# Editing a minibinder against a Pseudomonas pentapeptide repeat protein

The target is a pentapeptide repeat-containing protein from Pseudomonas, and the sequence used here may be just one domain of it.

Target sequence: MITLYFETGEAVQYSCDSFVGLNFNGASLHRAIFQGLDVSNANFANANLRNAIFDFAILSGSCMSNAALMNATLTCAKMEGVDLSGAIAVGAVFAGANLSMSNLKNVDVRGACFKGANLCGANFLVEQIEESDLSGAQYDSETVWPNGFKPALHGAIKI

Its binding site is made of loops. They present three arginines (R31, R50, R110), two acidic residues (E7, D108), several polar ones (T8, H30, N51, N71) and the hydrophobic M70, I88 and V90. The binder, 84 residues long, meets these loops with helices 3 and 4.

Starting binder: GALEALKELYEIVEKGKINKEIAEKYVPIVEKINKEYGNSPLIQYLVDVLKEYAEAKEENLELYAEEILKAAKIAASIVAEAEQ

This is the structural model for those sequences.
């Protein structure tokens, strides 16, 4: 039995031994607290993750496609290979997150923070990129950018 | 207009004057705005959090008020872009 806590003081029990590989497809996870938890290989597709807290969480290999991530925080989260395609990440905080090899195709990143994030090998074909903060974000020759976007002019660092 | 209404809501929340009656009043106002501006999921977000505020426990009202503030700013930016 494991318990998921919410900022509202609510809690949900799951009859399993860990969050790893759990299926949260379409789940109502608004303000859920995943801070520091191992949620690798989990399915968050289509989930309501508004204001969810993933700071320092392990999300490697998880699916977050089409998730509602408005104002979620993922500071320093380990997100290698995460599928975020089609998510709404308006106002989300990915500061210091490891997003290497992740898929952000068609993610709305208006107001999102990627300060110091690792974007190496990521598909960063995002929407509203001019409204995001890429200061200190790291990228490499495998990172895919929107047509005509110059990441170095926006403070990103090629490595 | 729509932008004025959203900015007014933002100021009410920013000044700490939001309450359940005001949140309930703004639900239909923002719903009408969202229909007028193409049924945006981001304007719908403001509708949803206003409803959640109106039904929230007193101890959680500040959490939802902070979310309304962010959602109203987002909604206003969408309306402003559409009016260009």

All structures and outcomes here are computed predictions, not measurements, and real binding may differ. Each candidate is made from and compared with the working design, meaning the best design so far.

## K70N

The binder's K70, on helix 4, rests against target N71. With asparagine in its place, the predicted interaction loses strength against the working design. N70 only grazes N71, probably because it is shorter, and binder E81 loses its salt bridge to target R110. The edit is dropped.

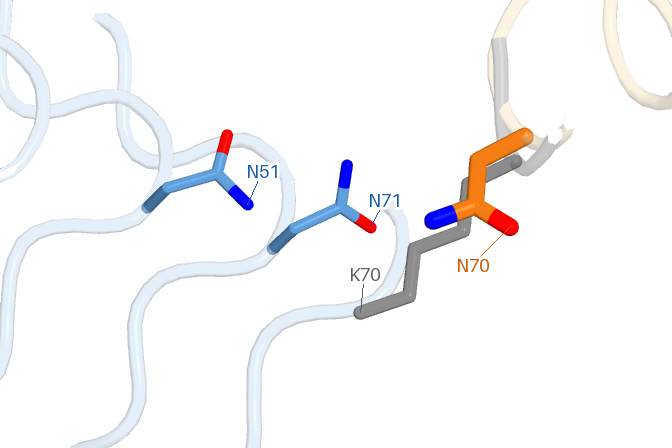
K70N near target N51 and N71, with the old side chain gray, the new one orange and target residues blue. Only one of the repeated predictions is pictured each time, with dashes for its possible hydrogen bonds; some don't hold up in repeat predictions, and the text doesn't count them.

## L42S and E81K

Binder L42, on helix 3, sits against target V90, while E81, on helix 4, pairs with target R110. With both edits, the binder is predicted to bind less readily. S42 merely brushes its target neighbors, and K81 finds a salt bridge to target E131. Elsewhere, binder I78 settles against R110, but N60 and S77 lose their hydrogen bonds to the target. The new contacts apparently fail to repay the losses, and neither edit is kept.

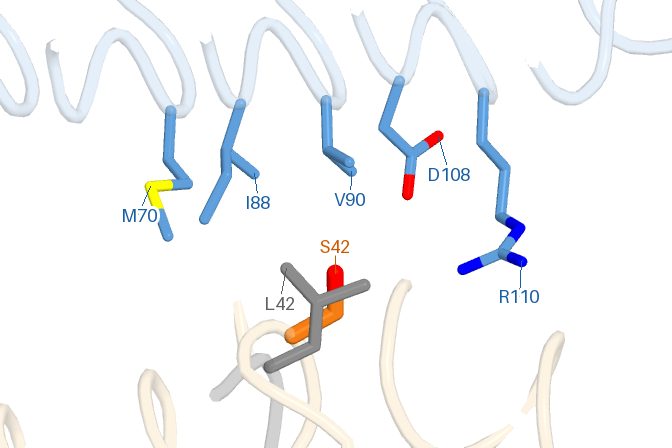
L42S with target M70, I88, V90, D108 and R110.

## L63F and I74V

On binder helix 4, L63 touches target E7 and hydrogen-bonds through its backbone to R31, while I74 contacts target V90. The pair leaves a much weaker predicted binder, with no reliable placement on the target. Crowding at position 63 or reduced hydrophobic contact at 74 could be responsible. Both edits are discarded.

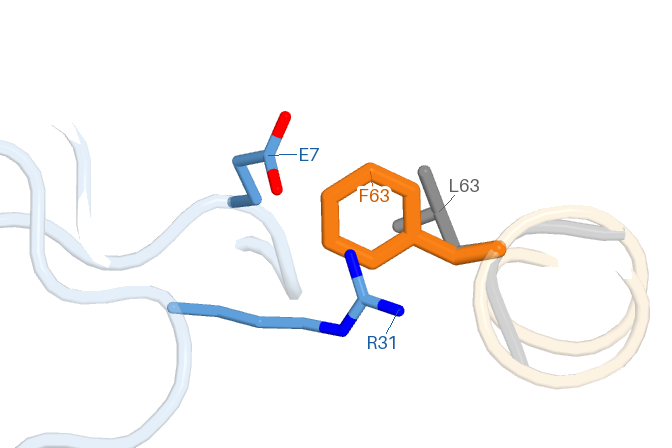
L63F overlaid on the working design's pose, with target E7 and R31.

## E52D and E81N

Binder E52, on helix 3, forms a salt bridge with target R50, as E81 does with R110. This candidate's complex is predicted to hold less tightly than the working design's. D52 keeps its bridge, but N81 has no lasting partner, and binder K70 and S77 lose their contacts with N71 and R110. Letting go of R110 is a plausible cause, though the edits are not separated. Neither is retained.

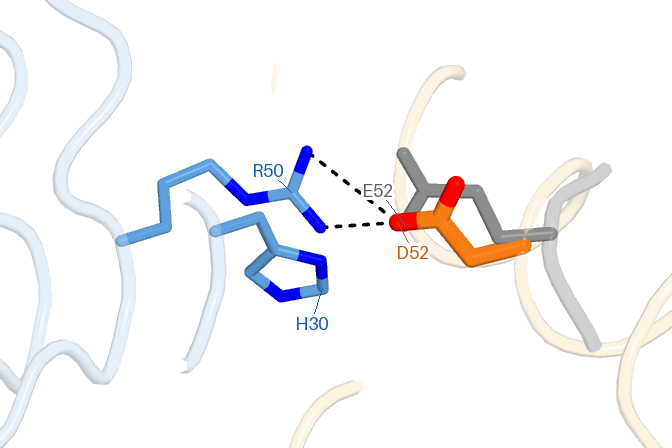
E52D with target H30 and R50.

## I78V

Binder I78, on helix 4, only skims target R110. The I78V variant roughly keeps the predicted strength of the working design. Valine skims R110 too, suggesting that the missing methyl group contributes little. The working design stays as it is.

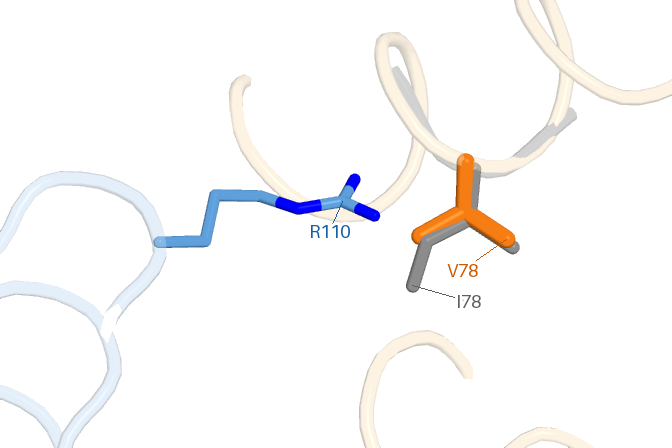
I78V beside target R110.

## V49A and Y64R

Binder V49, on helix 3, lightly touches target R50, and Y64, on helix 4, lies against target T8 and H30. After these edits, the binder is expected to bind far less readily, and its position on the target becomes uncertain. Arginine at 64 may be repelled by target R31, although the smaller side chain at 49 could also matter. Both are set aside.

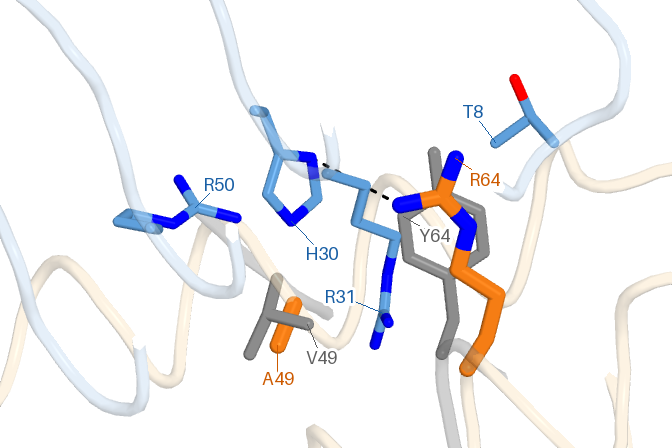
Y64R and V49A with target T8, H30, R31 and R50.

## L63Y

Binder L63, which contacts target E7 and R31, now changes alone. L63Y leaves the design a far weaker binder in the prediction, without a dependable bound arrangement. Both candidates with an aromatic ring here fare badly, which suggests limited room for one. Leucine stays.

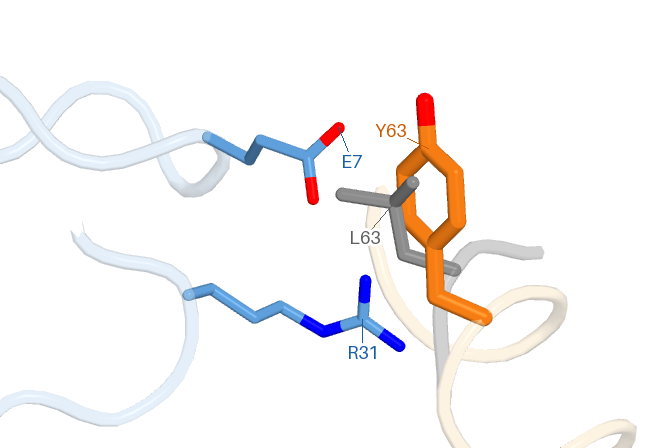
L63Y with target E7 and R31.

## N60I and I74K

Binder N60, on helix 4, touches target T8 and hydrogen-bonds to its backbone, while I74 leans on target V90. The modelled complex is far less tight with these edits, and no convincing pose emerges. Isoleucine's side chain cannot hydrogen-bond, and lysine brings a charge to a hydrophobic contact, so either could be at fault. Neither goes forward.

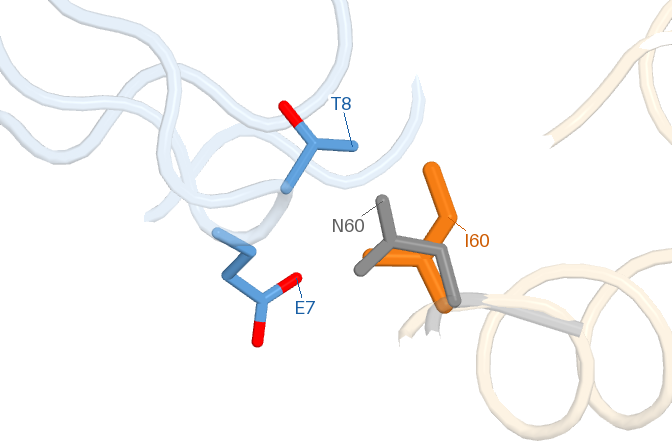
N60I overlaid on the working design's pose, with target E7 and T8.

## Y64E

This edit replaces binder Y64, whose ring lies on target T8 and H30, with an acidic side chain. The predicted interaction gains strength over the working design. E64 forms a salt bridge with target R31, which binder E67 also engages. That charge pairing seems to outweigh several losses: the tyrosine's packing, the hydrogen bond from N60 to target T8, and the contacts of L63 with target E7 and E67 with target N51. Y64E joins the working design.

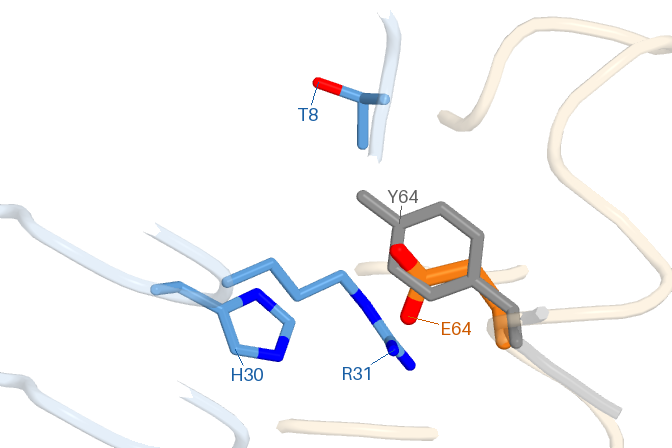
Y64E with target T8, H30 and R31.

## K57R

K57 lies in a binder loop and makes only glancing contact with target E10. With arginine there, the binder is predicted to bind about as before. R57 hydrogen-bonds to the backbone of target T8, but an added bond need not bring a net gain, perhaps because it replaces bonds to water. The edit is not adopted.

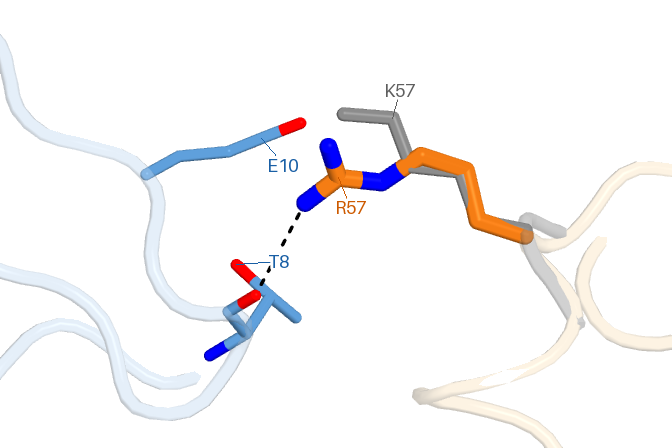
K57R with target T8 and E10.

## E67R

Binder E67, on helix 4, hydrogen-bonds to target H30 and forms salt bridges with R31 and R50. E67R leaves a far weaker predicted binder that cannot be placed with confidence. The likely reason is that reversing the charge turns attraction to both arginines into repulsion. E67 stays.

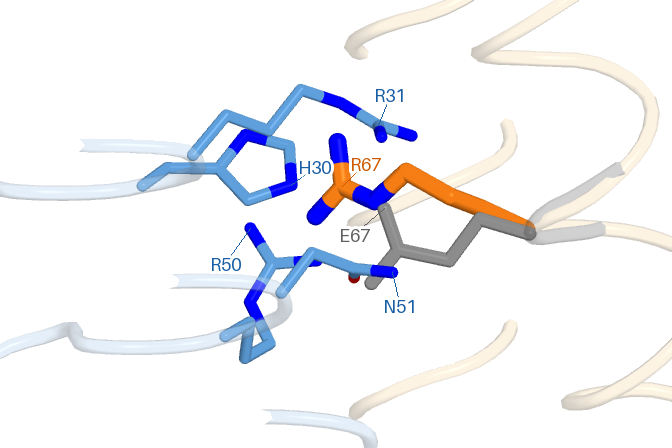
E67R overlaid on the working design's pose, with target H30, R31, R50 and N51.

## Y45H and E52D

On binder helix 3, Y45 rests on target R50 and M70 and hydrogen-bonds to N71, while E52 pairs with R50. The edited complex is predicted to hold more tightly than the working design's. H45 keeps the packing without the bond to N71, D52 keeps the salt bridge, and binder N60 regains its hydrogen bond to target T8. The smaller side chains may let the helices seat better, but this candidate alone cannot divide the credit. Both edits are carried forward.

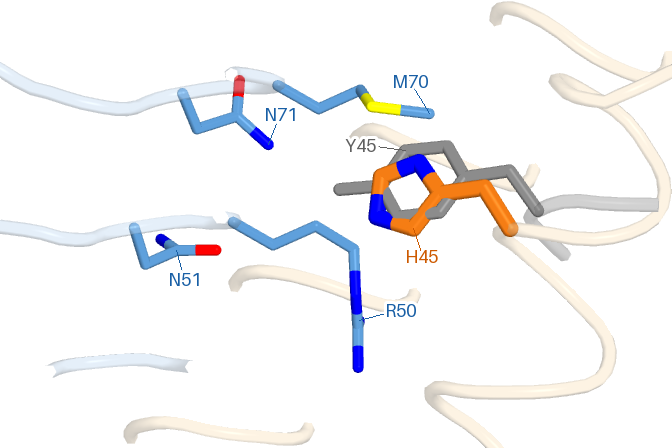
Y45H with target R50, N51, M70 and N71.

## H45K and E67R

Binder H45 lies against target R50 and M70, and E67 engages target H30, R31 and R50. With both made basic, the computed interaction loses much of its strength, and no trustworthy pose remains. E67R is already damaging alone, so the effect of lysine at 45 is unclear, though R50 may repel it too. Both edits are dropped.

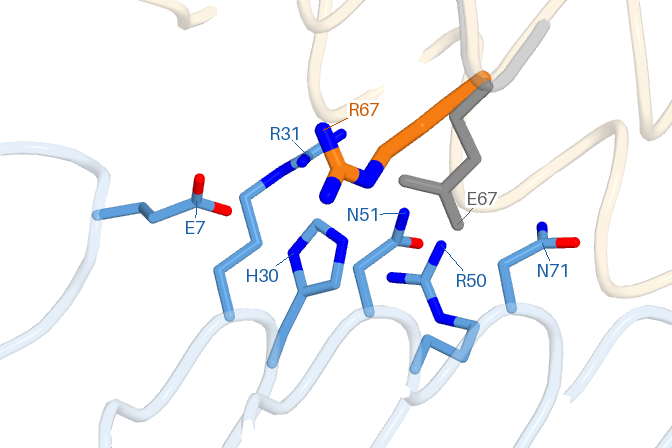
E67R overlaid on the working design's pose, with target residues including H30, R31 and R50.

## N60E

Binder N60 touches target T8 and hydrogen-bonds to its backbone. With glutamate there, the binder is expected to bind far less readily. E60 still touches T8, but the bond is gone. That alone seems insufficient, since the Y64E candidate improves despite losing the same bond. Placing a negative charge near target E7 may add to the cost. N60 is retained.

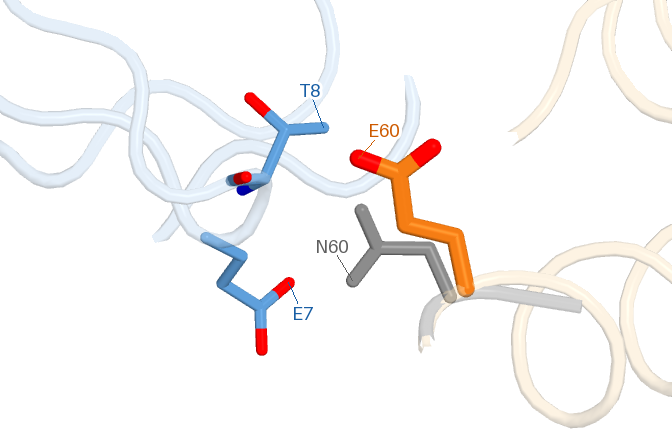
N60E with target E7 and T8.

## H45V

Valine replaces the ring of binder H45, which sits on target R50 and M70. H45V leaves a much weaker binder in the prediction. V45 touches the same residues, so the contacts alone do not explain the drop. A short, branched side chain may cover them less well than a flat ring, and valine is also less suited to helices. The edit is discarded.

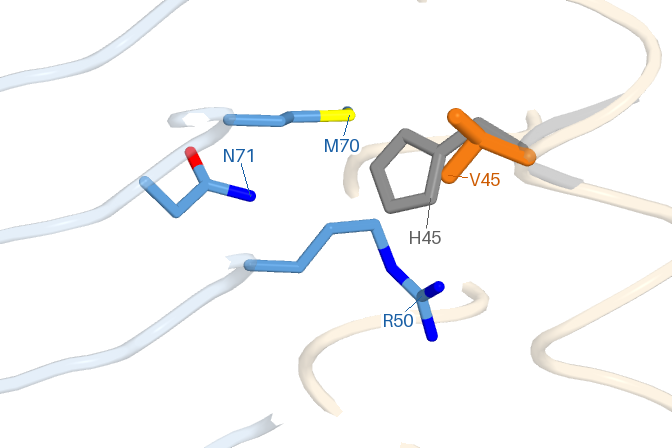
H45V with target R50, M70 and N71.

## H45V and E67N

The same edit at the binder's contact with R50 and M70 now accompanies a neutral replacement for E67, the partner of target H30, R31 and R50. The complex is predicted to be far less tight, with no well-defined arrangement. H45V is costly by itself, and removing the charge at 67 probably adds to the damage. Neither is kept.

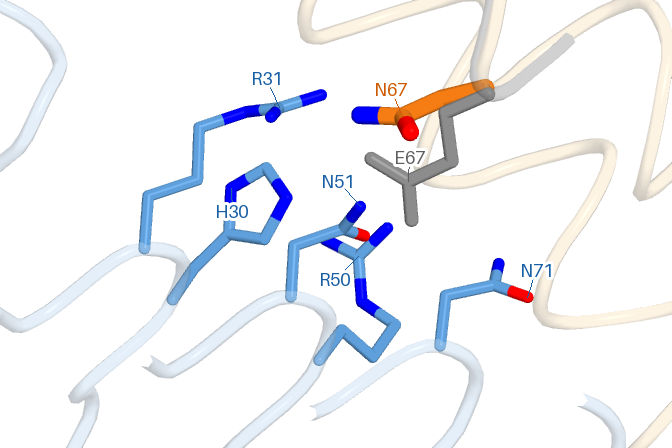
E67N overlaid on the working design's pose, with target H30, R31, R50, N51 and N71.

## H45Y

Binder H45, against target R50 and M70, reverts to tyrosine while D52 remains. The predicted interaction loses strength against the working design. Y45 restores the hydrogen bond to target N71 and binder E67 gains one to N51, but I74 loses contact with target V90. The larger ring may shift the binder away from that hydrophobic patch. This comparison isolates position 45 and favors histidine, at least alongside D52, so H45 stays.

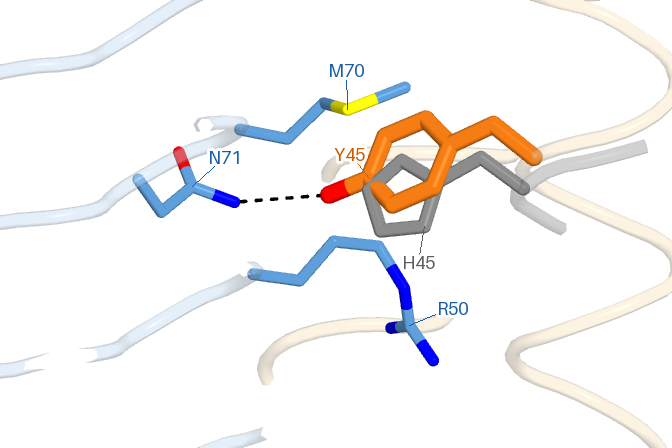
H45Y with target R50, M70 and N71.

## D48Q and I78Y

Binder D48, on helix 3, just reaches target R50, and I78 grazes target R110. With both edits, the binder is predicted to bind less readily. Q48 and Y78 remain just as marginal, so the contacts offer no clear explanation, though losing a negative charge near R50 could contribute. Both edits are left out.

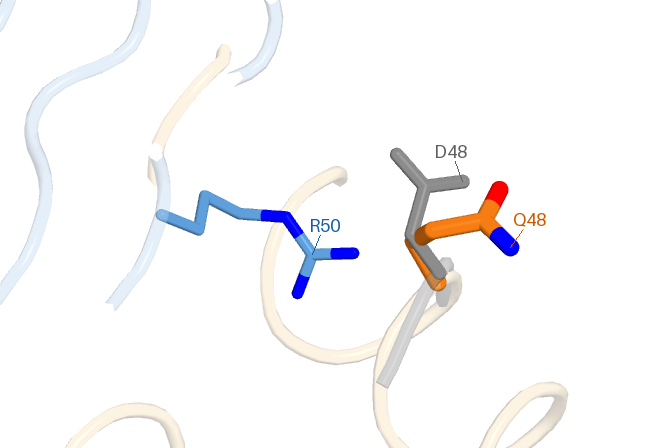
D48Q beside target R50.

## The resulting design

The best design overall carries Y45H, E52D and Y64E. It is predicted to bind far better than the starting binder, and its interface is modelled with confidence.

Final binder: GALEALKELYEIVEKGKINKEIAEKYVPIVEKINKEYGNSPLIQHLVDVLKDYAEAKEENLELEAEEILKAAKIAASIVAEAEQ

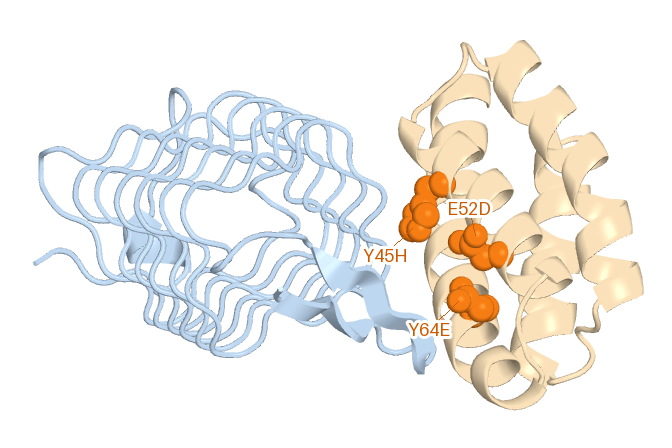
The whole final complex, with the target pale blue, the binder pale orange and the side chains changed by Y45H, E52D and Y64E as orange spheres.

## What this target wants from a binder

The predictions favor acidic side chains facing target R31 and R50. Binder E67 bridges both and hydrogen-bonds to H30, E64 reinforces the pairing with R31, and either aspartate or glutamate at 52 reaches R50.

They also favor a compact ring at binder position 45, against target R50 and M70, where histidine does better than tyrosine and far better than valine. Asparagine suits position 60, beside target T8, and leucine suits 63. Binder P41, L42 and I74 supply nonpolar contact with target I88 and V90, although none is tested alone. Lysine is preferred to asparagine at 70 in the starting binder, but neither K70 nor E81 is among the final design's main contacts.

The predictions argue against a positive charge at 67, glutamate at 60, valine at 45 and a bulky aromatic at 63. Paired edits also cast doubt on arginine at 64 and on polar or charged residues at 42 and 74. Extra hydrogen bonds alone are a poor guide here, since matching the arginines' charge and preserving the fit of both helices appear to count for more.